The starting design was a nanobody that sat against the TilS substrate binding domain protein from Mycobacterium, mainly by way of its CDR2 loop. Everything said here about binding, structures and outcomes alike, comes from computational prediction rather than measurement. Residues are numbered sequentially along each chain, not by an antibody scheme.

Target: MREDTDLIDTIAARALTAAAAGSGLDTAALTALPGPVRRRVIRRWLLAGGATGLTDKQIRGVDALVTDWHGQGGVAVGSASRGQRLFAGRRDCVLSLRLEPVGKPI

Starting design: QVQLQESGGGLVQAGGSLRLSCAASGRTSSTLAMGWFRQAPGKEREFVTAINWISGLTNYADSVKGRFTISRDNAKNTAYLQMNSLKPEDTAVYYCAGRRGTITTDPDEYDYWGQGTQVTVSS

A model of the two together, with the target as the first chain:
Amino acid sequence: MREDTDLIDTIAARALTAAAAGSGLDTAALTALPGPVRRRVIRRWLLAGGATGLTDKQIRGVDALVTDWHGQGGVAVGSASRGQRLFAGRRDCVLSLRLEPVGKPI
Amino acid sequence: QVQLQESGGGLVQAGGSLRLSCAASGRTSSTLAMGWFRQAPGKEREFVTAINWISGLTNYADSVKGRFTISRDNAKNTAYLQMNSLKPEDTAVYYCAGRRGTITTDPDEYDYWGQGTQVTVSS
């Protein structure tokens, strides 16, 4: 049923704007969202940051940084930029997405 | 809406450097990419560089790779363009632009524009 998907997408777009914290996402605002909406917000945010090849596992991994936070590490996701990867993490109450060069020597 | 204000333009000798700033104000939470375009007299506006506001991914026009560096300061909602090894052909009005989507080189896809700052590189 496409109408349910359209409604969730519309709500998620508004929720993304409302949850914005600089370039990241406020986890308290995300926690207040129903799971399907929250995961759509996370997906939209990752795509907007240039993530490619997103899987449900990766999205649920990022969602766990919001819903089951205990200081765990973040989630690697693909990037459109060759030789670089994106890393979705949490610091304090903010989700962040950062770019990491692959194979960078010390 | 989002307002963009460029600064840092001016006159510089070939081989010199300039640093441009683009400060964003207003409802900036929806801006996902910021970039620089330039327009020389009698030419169309051309892509210089852009940065993804969320991730820091960058894209550079071939003509500026290795000489120009885009960066951002999310706390100040400001993008910077460091221009090194400037050439007379870099002379143009430089425009800052913002977009609600990911990086694109197409100026028609950008939603917000600054007023422009003149960069003149003398021989």

The binder's Asn52 and Ser55 hydrogen-bonded to the backbone of the target's Ala48 and Gly49, respectively, at the end of a helix. Beside them, Ile54 packed against the target's Trp45, Ala48, Gly49 and Leu97, while Leu57 lay over its Gly50, Leu86 and Leu99. Outside CDR2, Leu32 of CDR1 and Thr102 of CDR3 both leaned on target Ala48, and framework Asn74 hydrogen-bonded to target Ser23.

The first step, N52Q/S55N, was inferior to the starting design by the score. It lengthened both CDR2 side chains that bonded to the target backbone, and the variant could not be placed with confidence. Both stayed polar, so reach and geometry may have mattered more than polarity alone.

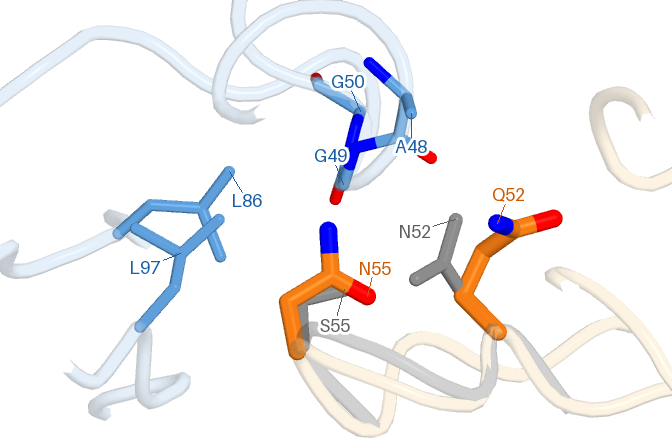
N52Q/S55N laid onto the earlier pose near target Ala48 and Gly49, with old side chains gray, new ones orange and target residues blue. Here and below, any dashes link polar atoms that lie close in one sampled model; some don't hold up in repeat predictions, and the text doesn't count them.

W53S/S55Y also proved inferior to the start. The binder's Trp53 had only grazed target Ser23, whereas Ser55 had fitted against target Gly49 and Leu97. No reliable pose emerged. A tyrosine was plausibly too large for the serine's place, though losing the tryptophan may have contributed.

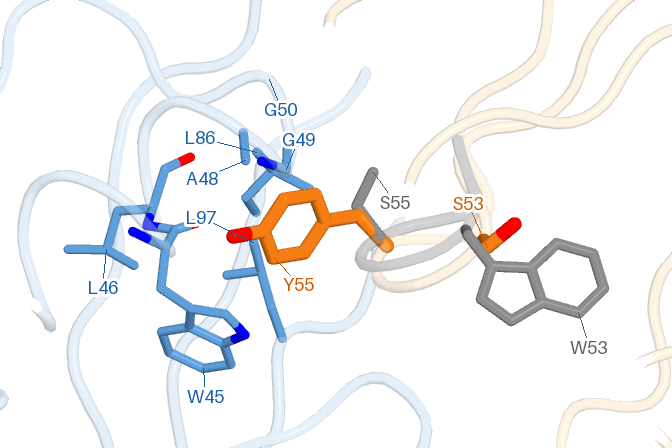
W53S/S55Y overlaid on the earlier pose, with target Trp45, Gly49 and Leu97.

Next came N52M/S55T, and the score put it inferior to the start. Methionine lacks the amide with which Asn52 had bonded to target Ala48, and threonine keeps the hydroxyl of Ser55 but adds a methyl beside it. Either could have disturbed the fit at the helix end, but the new contacts were too uncertain to read.

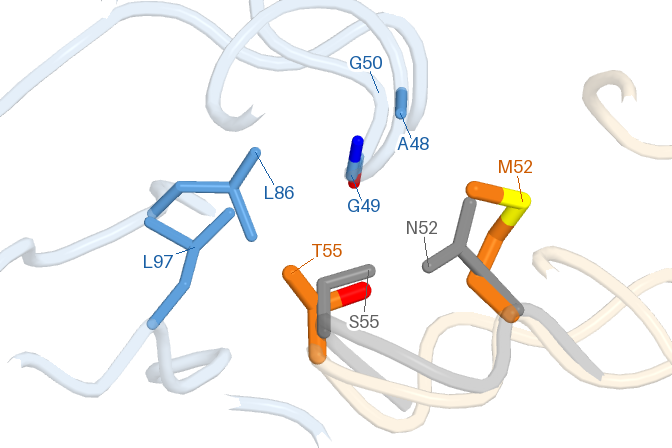
N52M/S55T on the earlier pose, beside target Ala48, Gly49 and Gly50.

With I54Y/L57V, the design was again inferior. These mutations changed the two main hydrophobic contacts of CDR2, putting a large ring where Ile54 had met target Trp45 and shortening the side chain that had reached target Leu86 and Leu99. The placement was uncertain, so crowding at one site and lost packing at the other remained guesses.

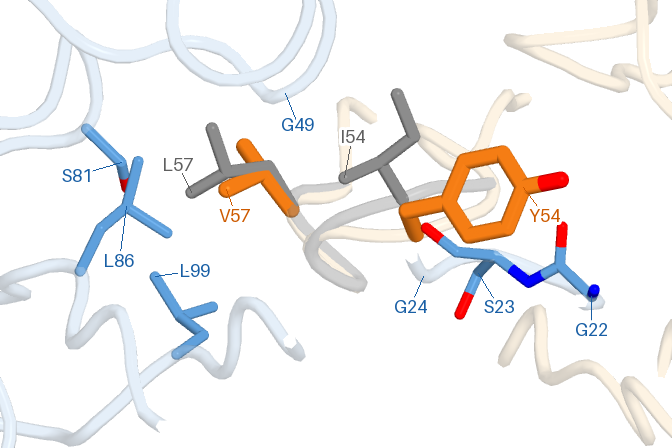
I54Y/L57V superimposed on the earlier pose, among target Ser23, Gly49, Leu86 and Leu99.

L57F/T102F was inferior by the score as well, leaving the start as the best design so far. Phenylalanines replaced the leucine that lay on the target's strands and the threonine next to its Ala48, and no convincing complex resulted. Perhaps a rigid ring followed the strand surface less well than leucine, but the two mutations were not separated.

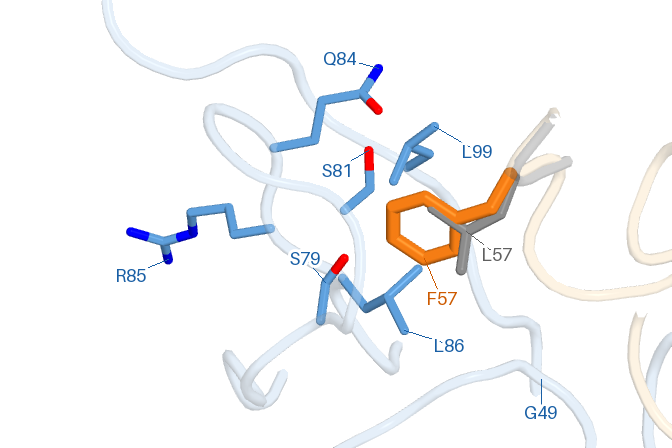
L57F laid onto the earlier pose, facing target Gln84, Leu86 and Leu99.

The following step, S30H/L32A in CDR1, was superior to the start. Ser30 had made no lasting contact, and the histidine now brushed target Thr17. Ala32 still rested on target Ala48, as the leucine had. The gain may have come from the longer reach at position 30 or an altered fit at 32, though such modest contact changes explained little. Both mutations were carried forward.

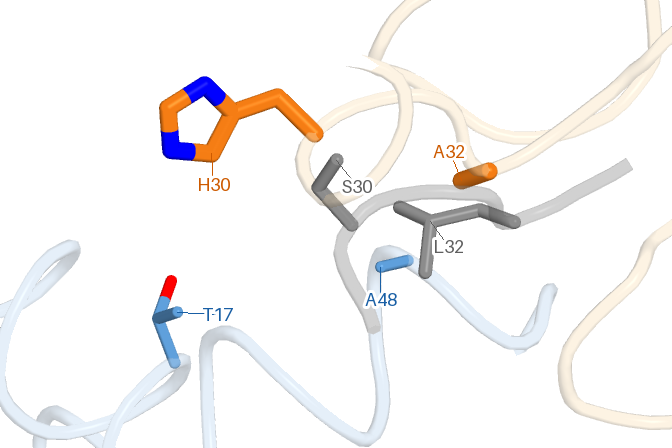
S30H/L32A with target Thr17 and Ala48.

On that background, S29N scored about level with the best design so far and was not kept. Serine and asparagine alike only skimmed target Thr17, as might be expected for a swap of small polar residues at the rim of the interface.

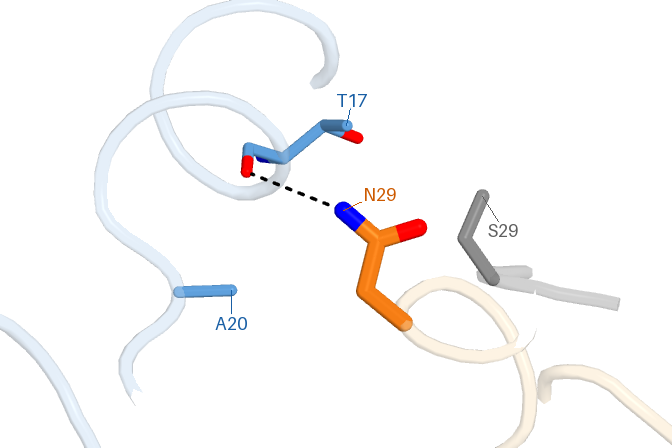
S29N next to target Thr17 and Ala20.

H30Y/S55L came out far inferior to the best design so far. It exchanged the new histidine near target Thr17 for a larger ring and removed the hydroxyl that had bonded to target Gly49. The variant had no trustworthy pose. Losing that central hydrogen bond seemed the likelier cause, although the tyrosine could not be cleared.

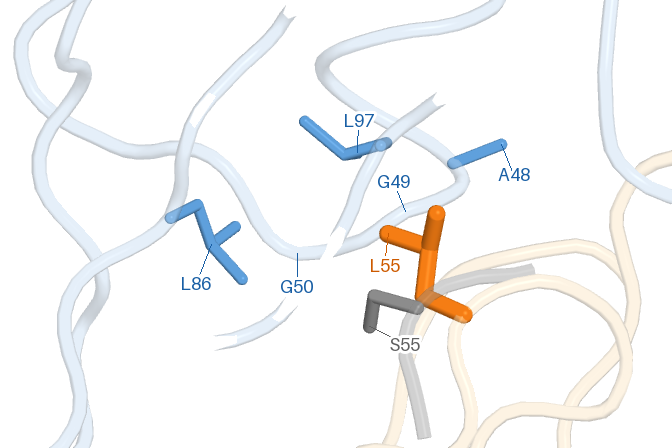
S55L overlaid on the earlier pose, near target Gly49, Leu86 and Leu97.

For I54L/T102G, too, the result was far inferior by the score. Ile54 had been wedged against target Trp45 and Leu97, and Thr102 by now rested on target Gly50. Leucine branches at a different carbon, while glycine gives up the side chain and can loosen a loop. The new contacts were unreliable and could not show which change mattered.

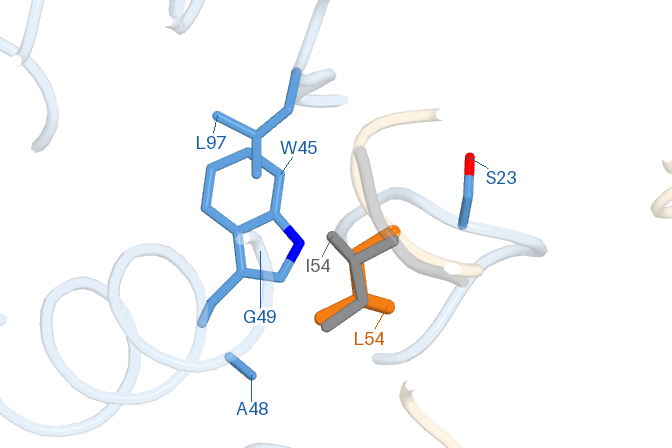
I54L among target Ser23, Trp45, Ala48, Gly49 and Leu97.

The single mutation T102H was superior and joined S30H/L32A in the best design so far. The histidine packed against target Gly50 just as the threonine had, while the binder's Leu57 lost a contact it had picked up with target Ser79. Glycine leaves the backbone exposed, and a flat imidazole may have covered it better, but the contacts alone did not account for the gain.

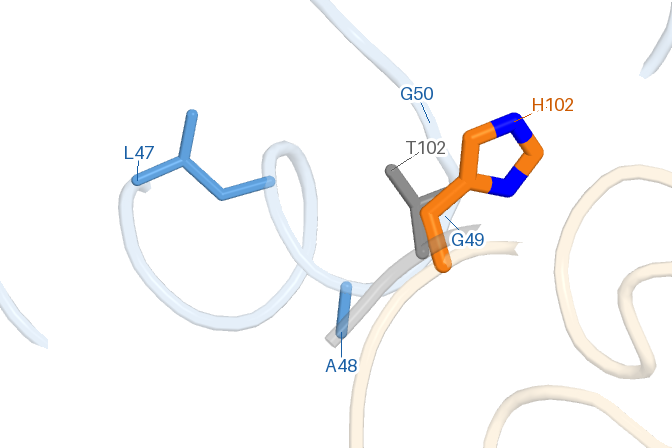
T102H beside target Leu47, Ala48, Gly49 and Gly50.

N52I gave a design far inferior to that one. Asn52 had hydrogen-bonded to the backbone of target Ala48 and packed against Gly49; with isoleucine there, the nanobody found no well-defined position. This mutation came alone, so the loss belonged to position 52. A branched hydrocarbon probably left the target backbone without its polar partner.

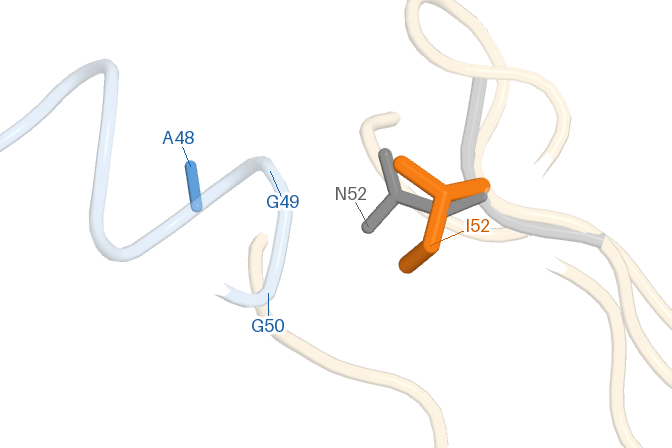
N52I on the earlier pose, against target Ala48, Gly49 and Gly50.

A32Y/I54L left the score essentially unchanged and was set aside. Tyr32 kept the contact with target Ala48. Leu54 stayed on target Ala48 and Gly49 but traded Trp45 and Leu97 for Ser23, and the binder's Ser55 lost a contact it had acquired with target Leu86. Leucine could therefore be accommodated at 54, at least in this company, which cast some suspicion on the glycine in I54L/T102G.

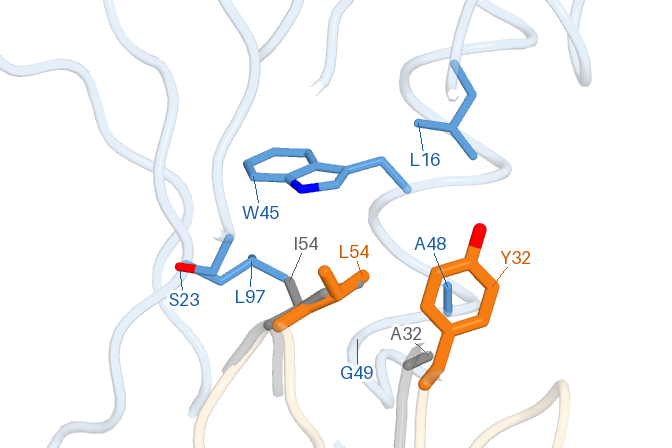
A32Y/I54L with target Ser23, Trp45, Ala48 and Leu97.

Then came I54M/G56V, far inferior by the score to the best design so far. A flexible methionine replaced the compact isoleucine against target Trp45 and Leu97, and valine replaced a glycine that had lightly touched target Leu99. No dependable pose was obtained. Glycine allows backbone angles that valine resists, so the CDR2 turn itself may have been strained.

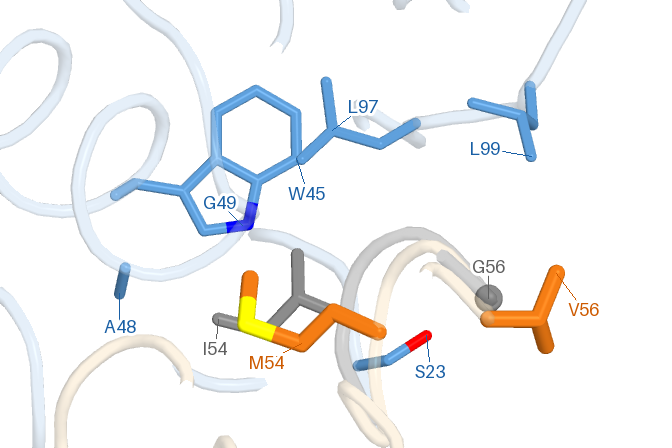
I54M/G56V near target Trp45, Gly49, Leu97 and Leu99.

I54L/S55V was likewise inferior by a wide margin. Valine cannot make the hydrogen bond from Ser55 to target Gly49, and the variant's position was left unresolved. Since Leu54 had been tolerated once, the valine was the stronger suspect. Every replacement of Ser55 had accompanied a loss, though always alongside another mutation.

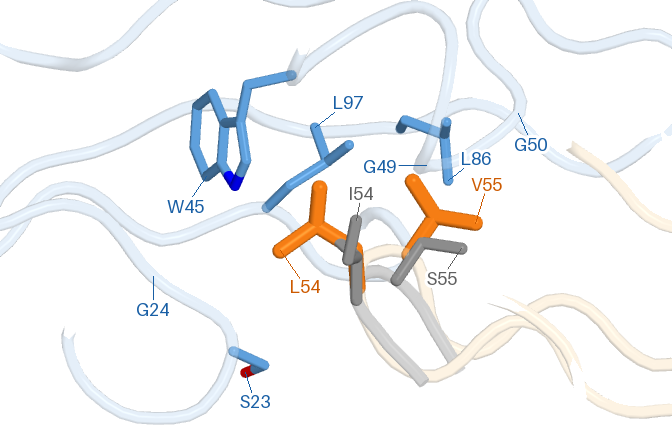
I54L/S55V superimposed on the earlier pose, with target Trp45, Gly49, Leu86 and Leu97.

By the score, S29N/A32Y was on a par with the best design so far, and it was not adopted. Asn29 grazed target Ala20 as well as Thr17, and Tyr32 took over the alanine's contact with target Ala48. Elsewhere, Leu57 regained target Ser79 and Ser55 lost target Leu86. Position 32 evidently had room for side chains of very different sizes.

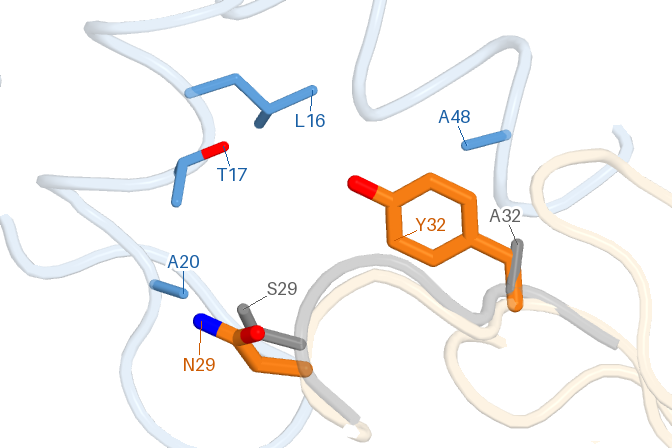
S29N/A32Y beside target Leu16, Thr17, Ala20 and Ala48.

A32Y/W53L turned out superior to the best design so far, and both mutations were kept. Tyr32 again lay against target Ala48, Leu53 made the same glancing contact with target Ser23 as the tryptophan, and Ser55 lost target Leu86. These contacts did not explain the improvement. Two pairs containing A32Y had been neutral, which pointed to Leu53 or to the combination, but W53L was never tried alone.

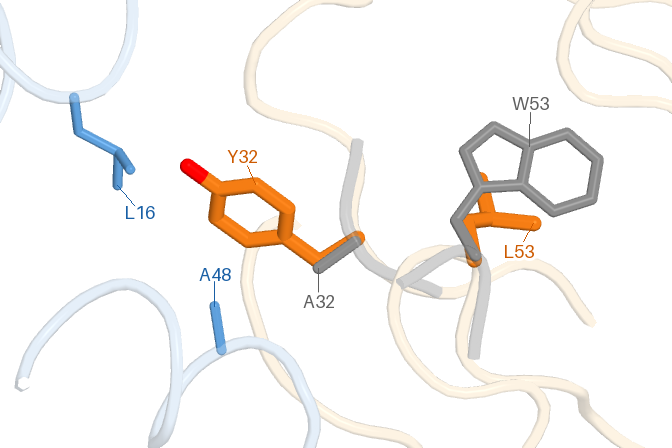
A32Y/W53L with target Leu16 and Ala48.

That design, carrying S30H/L32Y/W53L/T102H, was the best overall and far superior to the start by the score.

Final design: QVQLQESGGGLVQAGGSLRLSCAASGRTSHTYAMGWFRQAPGKEREFVTAINLISGLTNYADSVKGRFTISRDNAKNTAYLQMNSLKPEDTAVYYCAGRRGHITTDPDEYDYWGQGTQVTVSS

Its interface was predicted with moderate confidence. Asn52, Ile54 and Ser55 kept their original contacts, and Leu57 also reached target Ser79 and Gln84. Around them, His30 now hydrogen-bonded to target Thr17, Tyr32 lay on target Ala48 and His102 on target Gly50. The bond from framework Asn74 was no longer among the contacts.

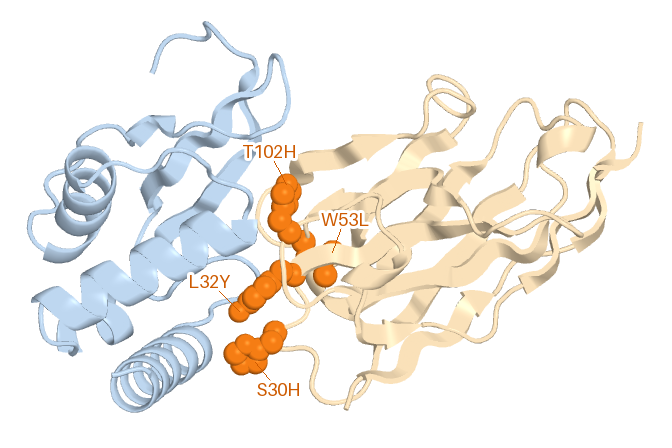
The whole final complex, with the target pale blue, the binder pale orange and the side chains of S30H/L32Y/W53L/T102H as orange spheres.

Taken together, the predictions favored a binder that held the target's helix end with two short polar side chains, Asn52 and Ser55, bonded to the backbone of Ala48 and Gly49. They favored aliphatic packing alongside, with Ile54 against target Trp45 and Leu97, and Leu57 across target Leu86 and Leu99. The gains came around this core: histidine at 102 over target Gly50, which helped on its own, and, as members of pairs, histidine at 30 near target Thr17, leucine at 53, and alanine or tyrosine at the permissive position 32. The clearest thing to avoid was a hydrophobic replacement for Asn52. On the weaker evidence of paired mutations, the predictions also disfavored anything larger than serine at 55, aromatic rings at 54 or 57, valine in place of Gly56, and glycine at 102.